The surface we want to cover is a shallow mix of greasy and charged side chains on a type II toxin-antitoxin system VapC family toxin from Streptomyces. A helix, neighbouring strands and the tail of the chain all contribute to it.

Here is the target: MRVLLDHTCIRALAEGDDFLNGLYVEASYGHAEIVIPALSATVADRDKPGAGADILGRRFTTVADFTHAHALVAGSWRQADWRILHPAAALIVARQTGDDAALLSLDTDLYAGTGVSPLNPMSS

And here is our starting minibinder, 64 residues long: MKFTKKEMKEFLKMIASSDNKRLAKIAKEIIKELEESKSGDSENAETMFKLLLIFYRYYKRRKK

Structure prediction before any mutation:
Amino acid sequence: MRVLLDHTCIRALAEGDDFLNGLYVEASYGHAEIVIPALSATVADRDKPGAGADILGRRFTTVADFTHAHALVAGSWRQADWRILHPAAALIVARQTGDDAALLSLDTDLYAGTGVSPLNPMSS
Amino acid sequence: MKFTKKEMKEFLKMIASSDNKRLAKIAKEIIKELEESKSGDSENAETMFKLLLIFYRYYKRRKK
């Protein structure tokens, strides 16, 4: 199963969130594949310096490029926040190709108008 | 792994009533997604459920 992290989760993982560290541990056992949209690492680094660089250097993650297929999907959204274009498009494209994929976000309201409903792993 | 909607709701209700507040909140969010899903939206709820199982397995391994 592929688990995409957006900038909010990348930042939270860099800050030591227990749930997201637990997911990373499970990825190290091969129970999940953590997928980092490259542009989400950029957003995270701008929000918390070093958070993006940290996630991009980790062993048990996969970095996804922003492709023209992602661009076509994201281009259909008129008012979507620029920070979530990559993770939202990546989820849609992954599911269109039959991949078993989910998206985590601490700010699920950002995805309004995309047709994507991320899971918030936080209690608050 | 395949679960019926009923099987998913039964497990989610058990987790929602547990003393782990973070897992319980996630379980409640997934129940809401299952109940609000339109035809064709079951995929999102099913992937969220698989994620919950990953988190549950992690916490169960940490507990003695």
């Amino acid at each position: 199963m592929r688990v995409l992290l957006d900038h909010t989760c990348i930042r939270a993982l860099a800050e030591g969130d227990d749930f997201l560290n637990g997911l990373y541990v499970e990825a190290s056992y091969g129970h999940a594949e953590i997928v980092i949209p490259a542009l989400s690492a950029t957003v995270a680094d701008r929000d918390k310096p070093g958070a993006g660089a940290d996630i991009l250097g980790r062993r048990f993650t996969t970095v996804a490029d922003f492709t023209h297929a992602h661009a076509l999907v994201a281009g259909s959204w008129r008012q979507a926040d620029w920070r979530i274009l990559h993770p939202a498009a990546a989820l849609i494209v992954a599911r269109q190709t039959g991949d078993d994929a989910a998206l985590l976000s601490l700010d699920t309201d950002l995805y309004a108008g995309t047709g994507v409903s991320p899971l918030n792993p936080m209690s608050s | 792994m395949k679960f019926t909607k009923k099987e998913m709701k039964e497990f989610l209700k058990m987790i929602a009533s547990s003393d782990n507040k973070r897992l319980a909140k996630i379980a409640k969010e997934i129940i809401k997604e299952l109940e609000e899903s339109k035809s064709g939206d079951s995929e999102n709820a099913e992937t969220m459920f698989k994620l919950l199982l990953i988190f549950y397995r992690y916490y169960k391994r940490r507990k003695k």

The binder's second helix lies against the target's F19 and the tail around P121. Its third helix runs from the target's R95, across V3, L104 and L119, to D18 and E26. Every structure and outcome we discuss is computed rather than measured, so the predicted effects on binding may be mistaken. Each round changes the binder and compares the result with the parent, the best design so far.

## Round 1: positions 22, 33, 58 and 62

We begin with R22W, E33T, Y58W and R62H, which together are predicted to be harmful. In the parent, R22 and R62 form salt bridges with the target's D17 and D18, and Y58 rests against its helix. The variant has no reliable placement on the target. Giving up positive charge beside those acids is a plausible cause, but we cannot separate the four changes.

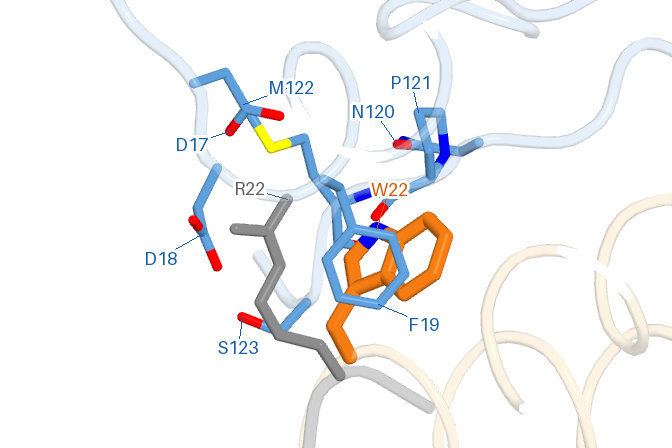
R22W laid onto the parent's pose near target D17, F19 and P121, with the old side chain gray, the new one orange and target residues blue. Here and below, any dashes link polar atoms that lie close in one sampled model; the text goes by what most predictions agree on, which may be fewer bonds.

## Round 2: position 44

N44R is predicted to be harmless, though no gain. The asparagine hydrogen-bonds to the target's R95 and the backbone of S117; the arginine keeps only the backbone bond. The binder's E43 also loses its salt bridge to R95, while new packing elsewhere may compensate. We keep the parent.

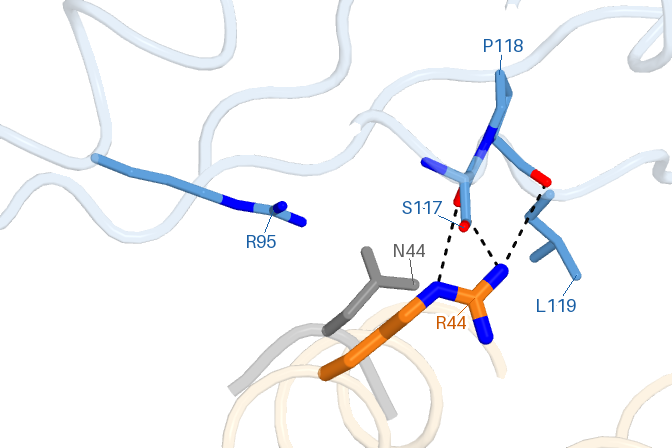
N44R beside target R95, S117 and P118.

## Round 3: positions 22, 33, 47 and 51

With R22E, E33R, T47W and L51E, predicted affinity decreases, and the model cannot settle on a complex. L51E puts a charge where leucine sat among the target's M1, V3, L104 and L119. R22E sets an acid against the target's D17. Either could be costly, as could the bulk of tryptophan.

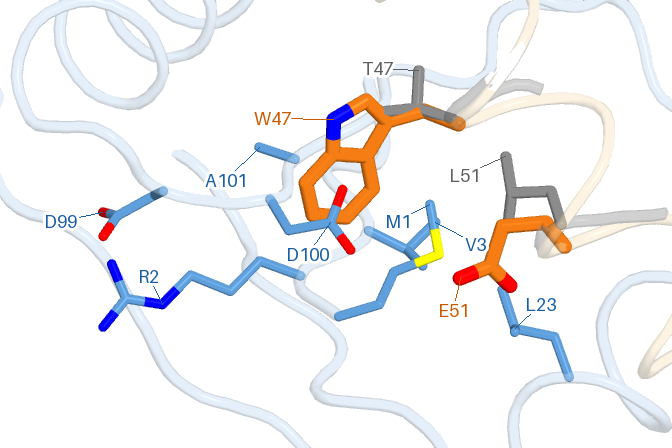
L51E and T47W laid onto the parent's pose near target M1, V3, L23 and A101.

## Round 4: position 44

N44Y scores level with the parent. Tyrosine keeps the bond to the target's S117 backbone and trades the hydrogen bond to R95 for packing against L91, R95 and A102. The binder's E43 and T47 lose their polar links to R95, with T47 now bonding to the target's D100. This corner seems to accept several arrangements, and N44 stays.

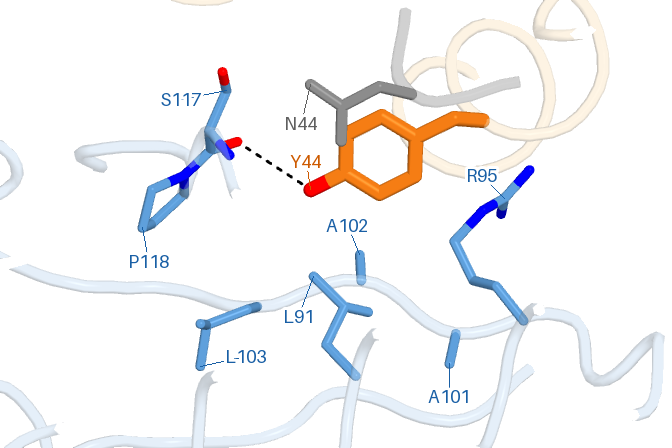
N44Y among target L91, R95, A102 and S117.

## Round 5: position 23

L23R, on its own, is inferior by the score. The binder's leucine lies against the target's F19, and with arginine there, no dependable binding mode emerges. I read this as a hydrophobic spot that poorly tolerates a charge, although the binder's own fold could also suffer.

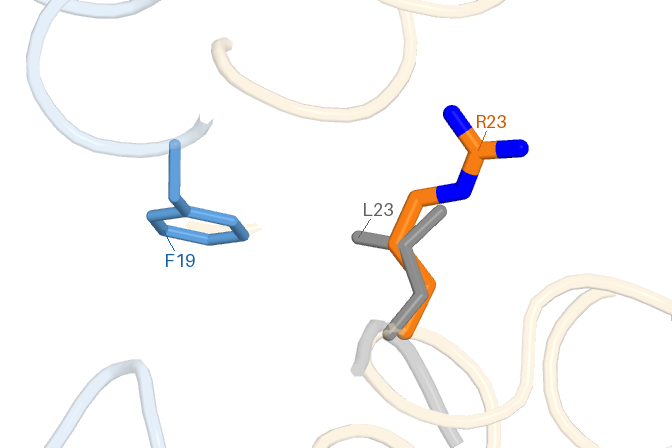
L23R next to target F19.

## Round 6: position 43

E43D leaves predicted affinity about where it was. Glutamate reaches the target's R95 for a salt bridge, whereas the shorter aspartate holds no lasting contact. The binder's N44 and T47 each give up hydrogen bonding too. That salt bridge appears dispensable, perhaps because water competes for exposed charges. The parent stands.

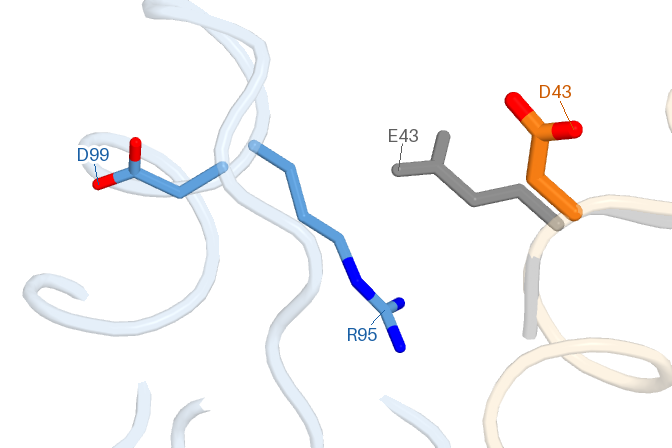
E43D near target R95 and D99.

## Round 7: positions 26, 44, 58 and 62

The combination of I26A, N44W, Y58L and R62K scores below the parent. Its position on the target is uncertain, so we reason from the old contacts. I26 touched the target's F19, L119 and P121, and Y58 covered G22, V25 and E26. Shrinking both probably leaves gaps, though neither is tested alone.

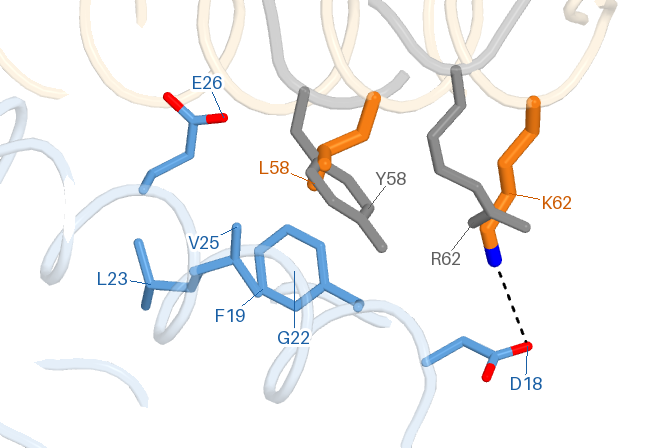
Y58L and R62K by target D18, G22, V25 and E26.

## Round 8: positions 25, 50, 55 and 58

Next come K25Q, K50L, F55Y and Y58V, a set predicted to be harmful. No trustworthy complex comes out. Leucine cannot reproduce K50's salt bridge with the target's D100, and valine offers far less surface than Y58 while suiting a helix less well. These are suspects only; the result belongs to the whole set.

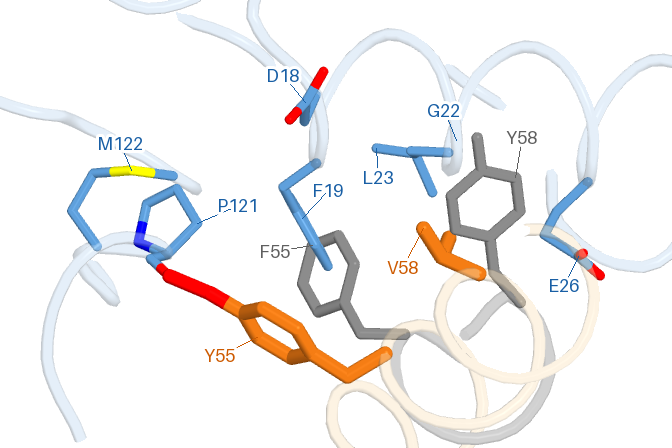
Y58V and F55Y near target D18, F19, G22 and E26.

## Round 9: position 47

With T47A, predicted affinity increases. Threonine pressed against the target's M1 and A101 and hydrogen-bonded to R95; alanine only grazes that area. The binder's I54 now reaches the target's M1, while E43 loses its salt bridge. The contacts alone hardly explain the gain. Alanine favors helices, and its small size may let this one seat better. T47A enters the parent.

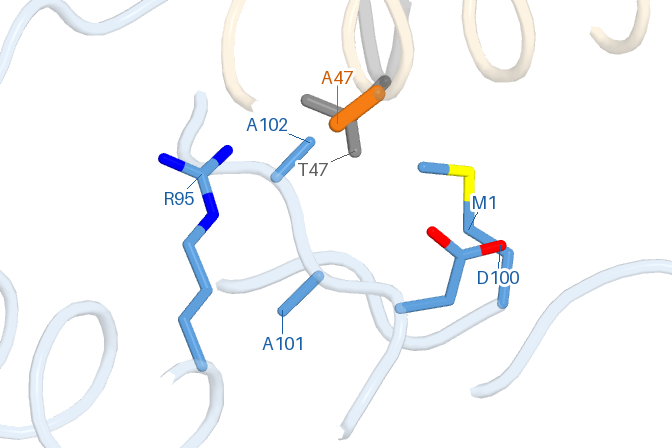
T47A facing target M1, R95, A101 and A102.

## Round 10: position 55

F55L is predicted to be harmless. Leucine keeps phenylalanine's contact with the target's F19 and adds the target's L23, while the binder's own L23 slips off F19. It looks like an even exchange of hydrophobic contact, so we stay with the parent.

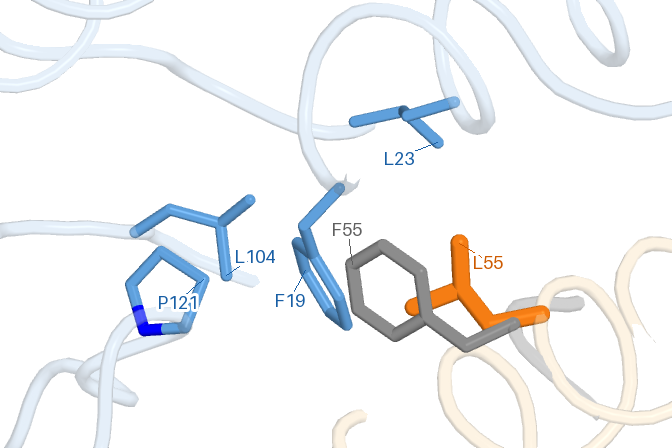
F55L beside target F19 and L23.

## Round 11: positions 22, 25, 29 and 43

Taken together, R22S, K25F, E29K and E43Q are inferior by the score. R22 had a salt bridge to the target's D17, a hydrogen bond to the P121 backbone and packing on F19 and the tail. Serine merely brushes F19. The new F25 and K29 do settle against the target's tail, but apparently not enough to compensate. Losing the arginine is my leading explanation, though it is not isolated.

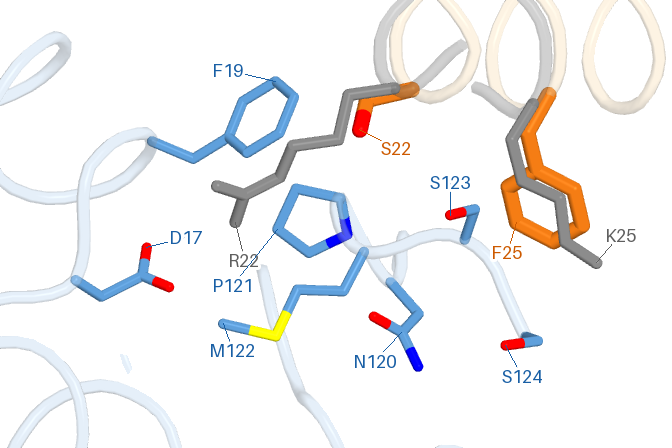
K25F and R22S near target D17, F19, M122 and S123.

## Round 12: position 55

F55Y scores far above the parent. The ring still lies on the target's F19 and now meets G22, and the added hydroxyl hydrogen-bonds to D18. The binder's L51 also gains the target's F19 and L23, and I30 gains L119. Tyrosine seems to suit this boundary between greasy and polar surface, and we carry it forward.

Notice that this change was part of the losing set in round 8. A group's result can conceal a useful member.

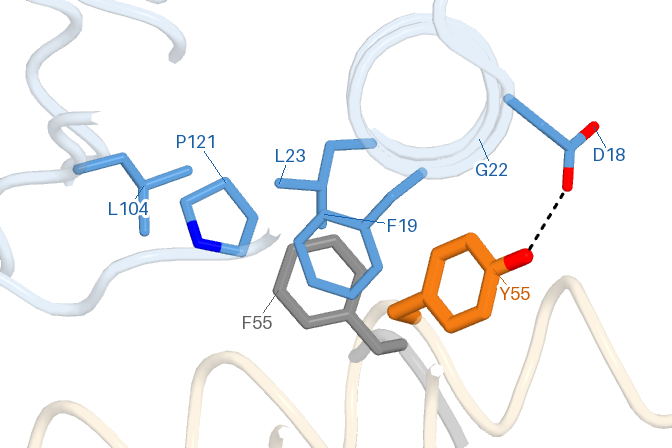
F55Y with target D18, F19 and G22.

## Round 13: positions 51, 55, 57 and 58

L51E, Y55E, R57A and Y58F are predicted to be very harmful, and the binder finds no convincing place to sit. L51E again drives an acid into the hydrophobic patch. Y55E removes the ring from the target's F19 and puts negative charge beside D18. Burial of charge and repulsion are both likely contributors.

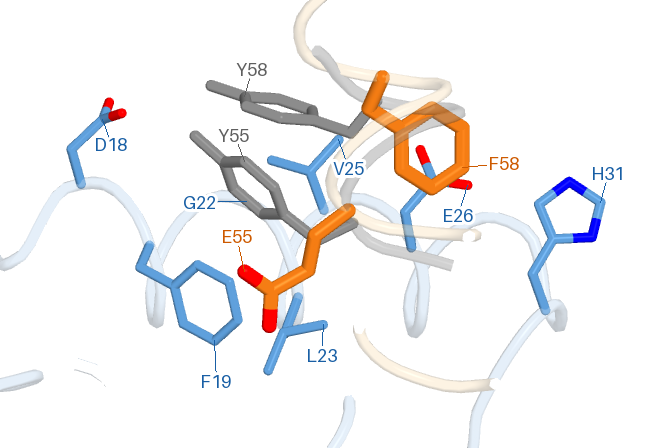
Y58F and Y55E laid onto the parent's pose near target D18, F19, G22 and E26.

## Round 14: position 30

Predicted affinity decreases sharply with I30F. Isoleucine touched the target's L119, but phenylalanine makes no persistent contact. The binder's I26 also comes away from the target's F19, L119 and P121, despite some gains along the third helix. The larger ring probably displaces the second helix.

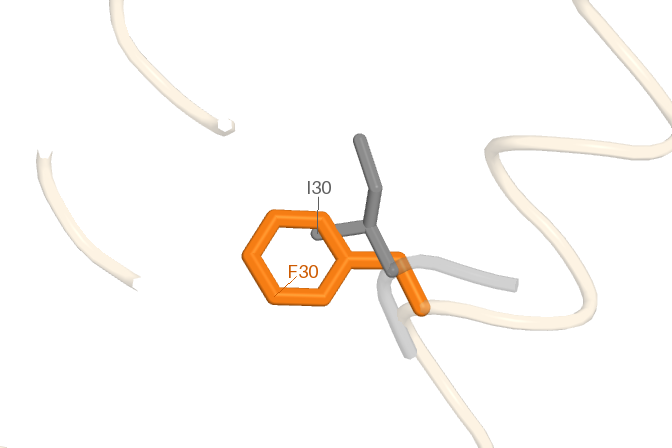
I30F, with the old binder laid onto the new pose and no target residue close enough to draw.

## Round 15: position 33

E33L is far inferior by the score. In this parent, glutamate hydrogen-bonds to the target's S117. Leucine cannot, and it stays clear of the target, while the binder's I30 loses L119. The polar link may help hold the second helix against the tail.

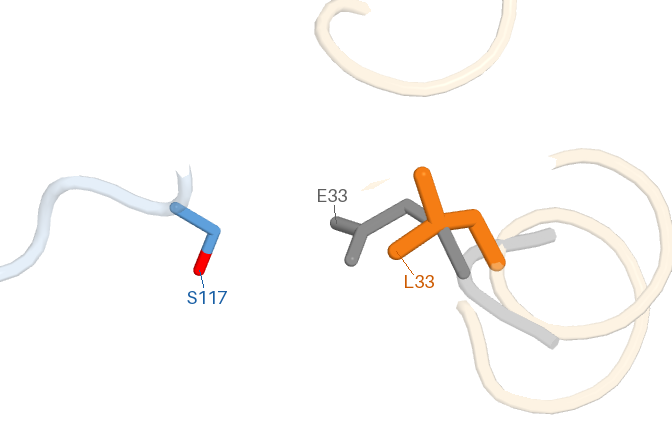
E33L near target S117.

## Round 16: position 57

R57H scores about the same as the parent. Neither side chain keeps a contact with the target, which fits a position with little role at the interface. Arginine remains.

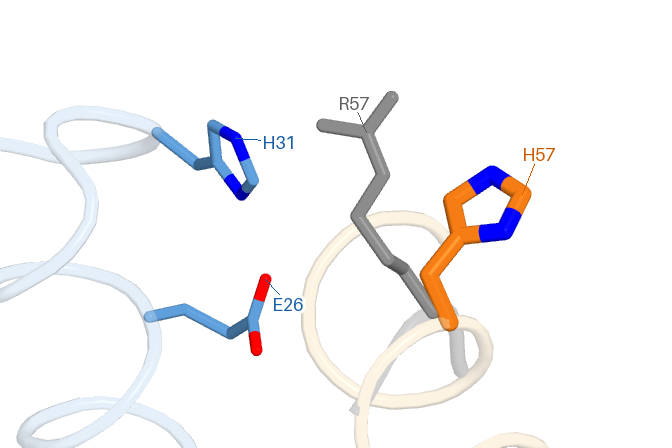
R57H near target E26 and H31.

## Round 17: positions 29, 48, 51 and 62

E29M, M48K, L51V and R62I are together superior by the score. Lysine keeps methionine's packing on the target's L119 and adds hydrogen bonds to S117 and the backbone of S117 and P118. That suits a long carbon chain with a polar tip. V51 lets go of the target's M1 and V3, retains F19, L23 and L104, and picks up L119.

Meanwhile, M29 and I62 lie free of the target, so E29's contact with L119 and R62's salt bridge to D18 are gone. K48 is an attractive explanation, but no variant separates it from the others. All four join the parent.

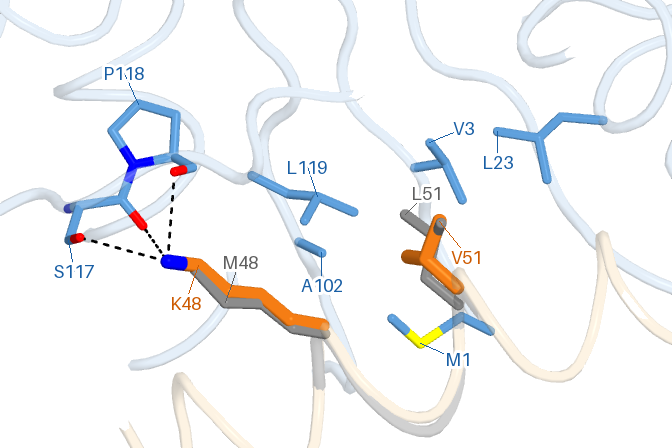
L51V and M48K among target V3, L23, S117, P118 and L119.

## Round 18: positions 30, 47, 48 and 55

The set I30Y, A47S, K48R and Y55W scores far below the parent. Y30 meets the target's L119, and S47 hydrogen-bonds to R95 and the A101 backbone. However, R48 loses lysine's bonds to S117, and W55 bonds to the backbone of D18 and F19 in place of tyrosine's link to D18. The contacts do not clearly explain so large a drop. Round 14 makes me suspect the ring at position 30, and we keep the parent.

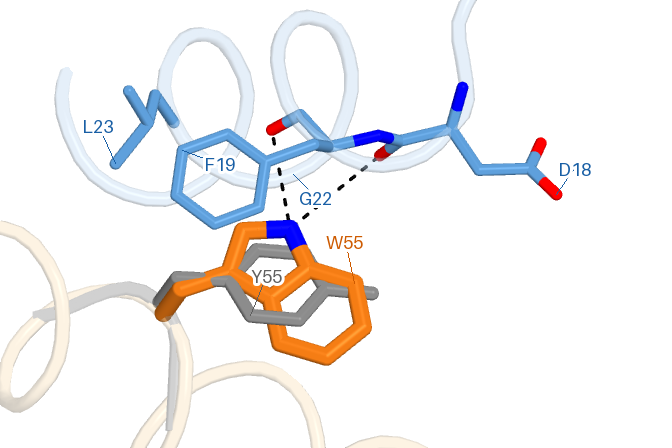
Y55W against target D18, F19, G22 and L23.

## What the target asks of a binder

The best design is the one from round 17: MKFTKKEMKEFLKMIASSDNKRLAKIAKMIIKELEESKSGDSENAEAKFKVLLIYYRYYKRIKK

It carries E29M, T47A, M48K, L51V, F55Y and R62I. It scores far above the start, and its interface is predicted with confidence.

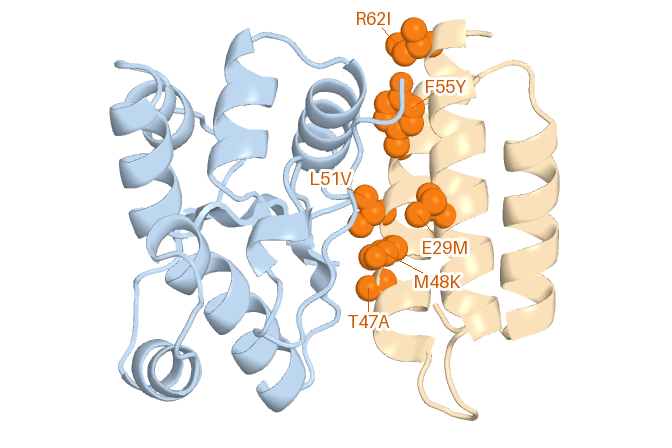
The final complex, with the target pale blue, the binder pale orange and side chains that differ from the start as orange spheres.

The predictions favor a hydrophobic center over the target's F19, L23, L104 and L119, supplied by the binder's L23, I26, V51 and I54. They favor tyrosine at binder position 55, covering the target's F19 while bonding to D18, and a small alanine at 47. Y58 covers the target's helix in the best design, although we never change it alone.

Around that center, the favored design places polar tips on long side chains: R22 toward the target's D17, K48 toward S117 and P118, K50 toward D100 and R61 toward E26. Their individual worth is less certain. Binder positions 43, 44 and 57 tolerate the single changes we tried.

The predictions argue against charge at binder position 23 and probably 51, against a bulky ring at 30, and against replacing the glutamate at 33 with leucine. They favor covering the greasy center closely, without crowding, and meeting its rim with hydrogen bonds and complementary charge.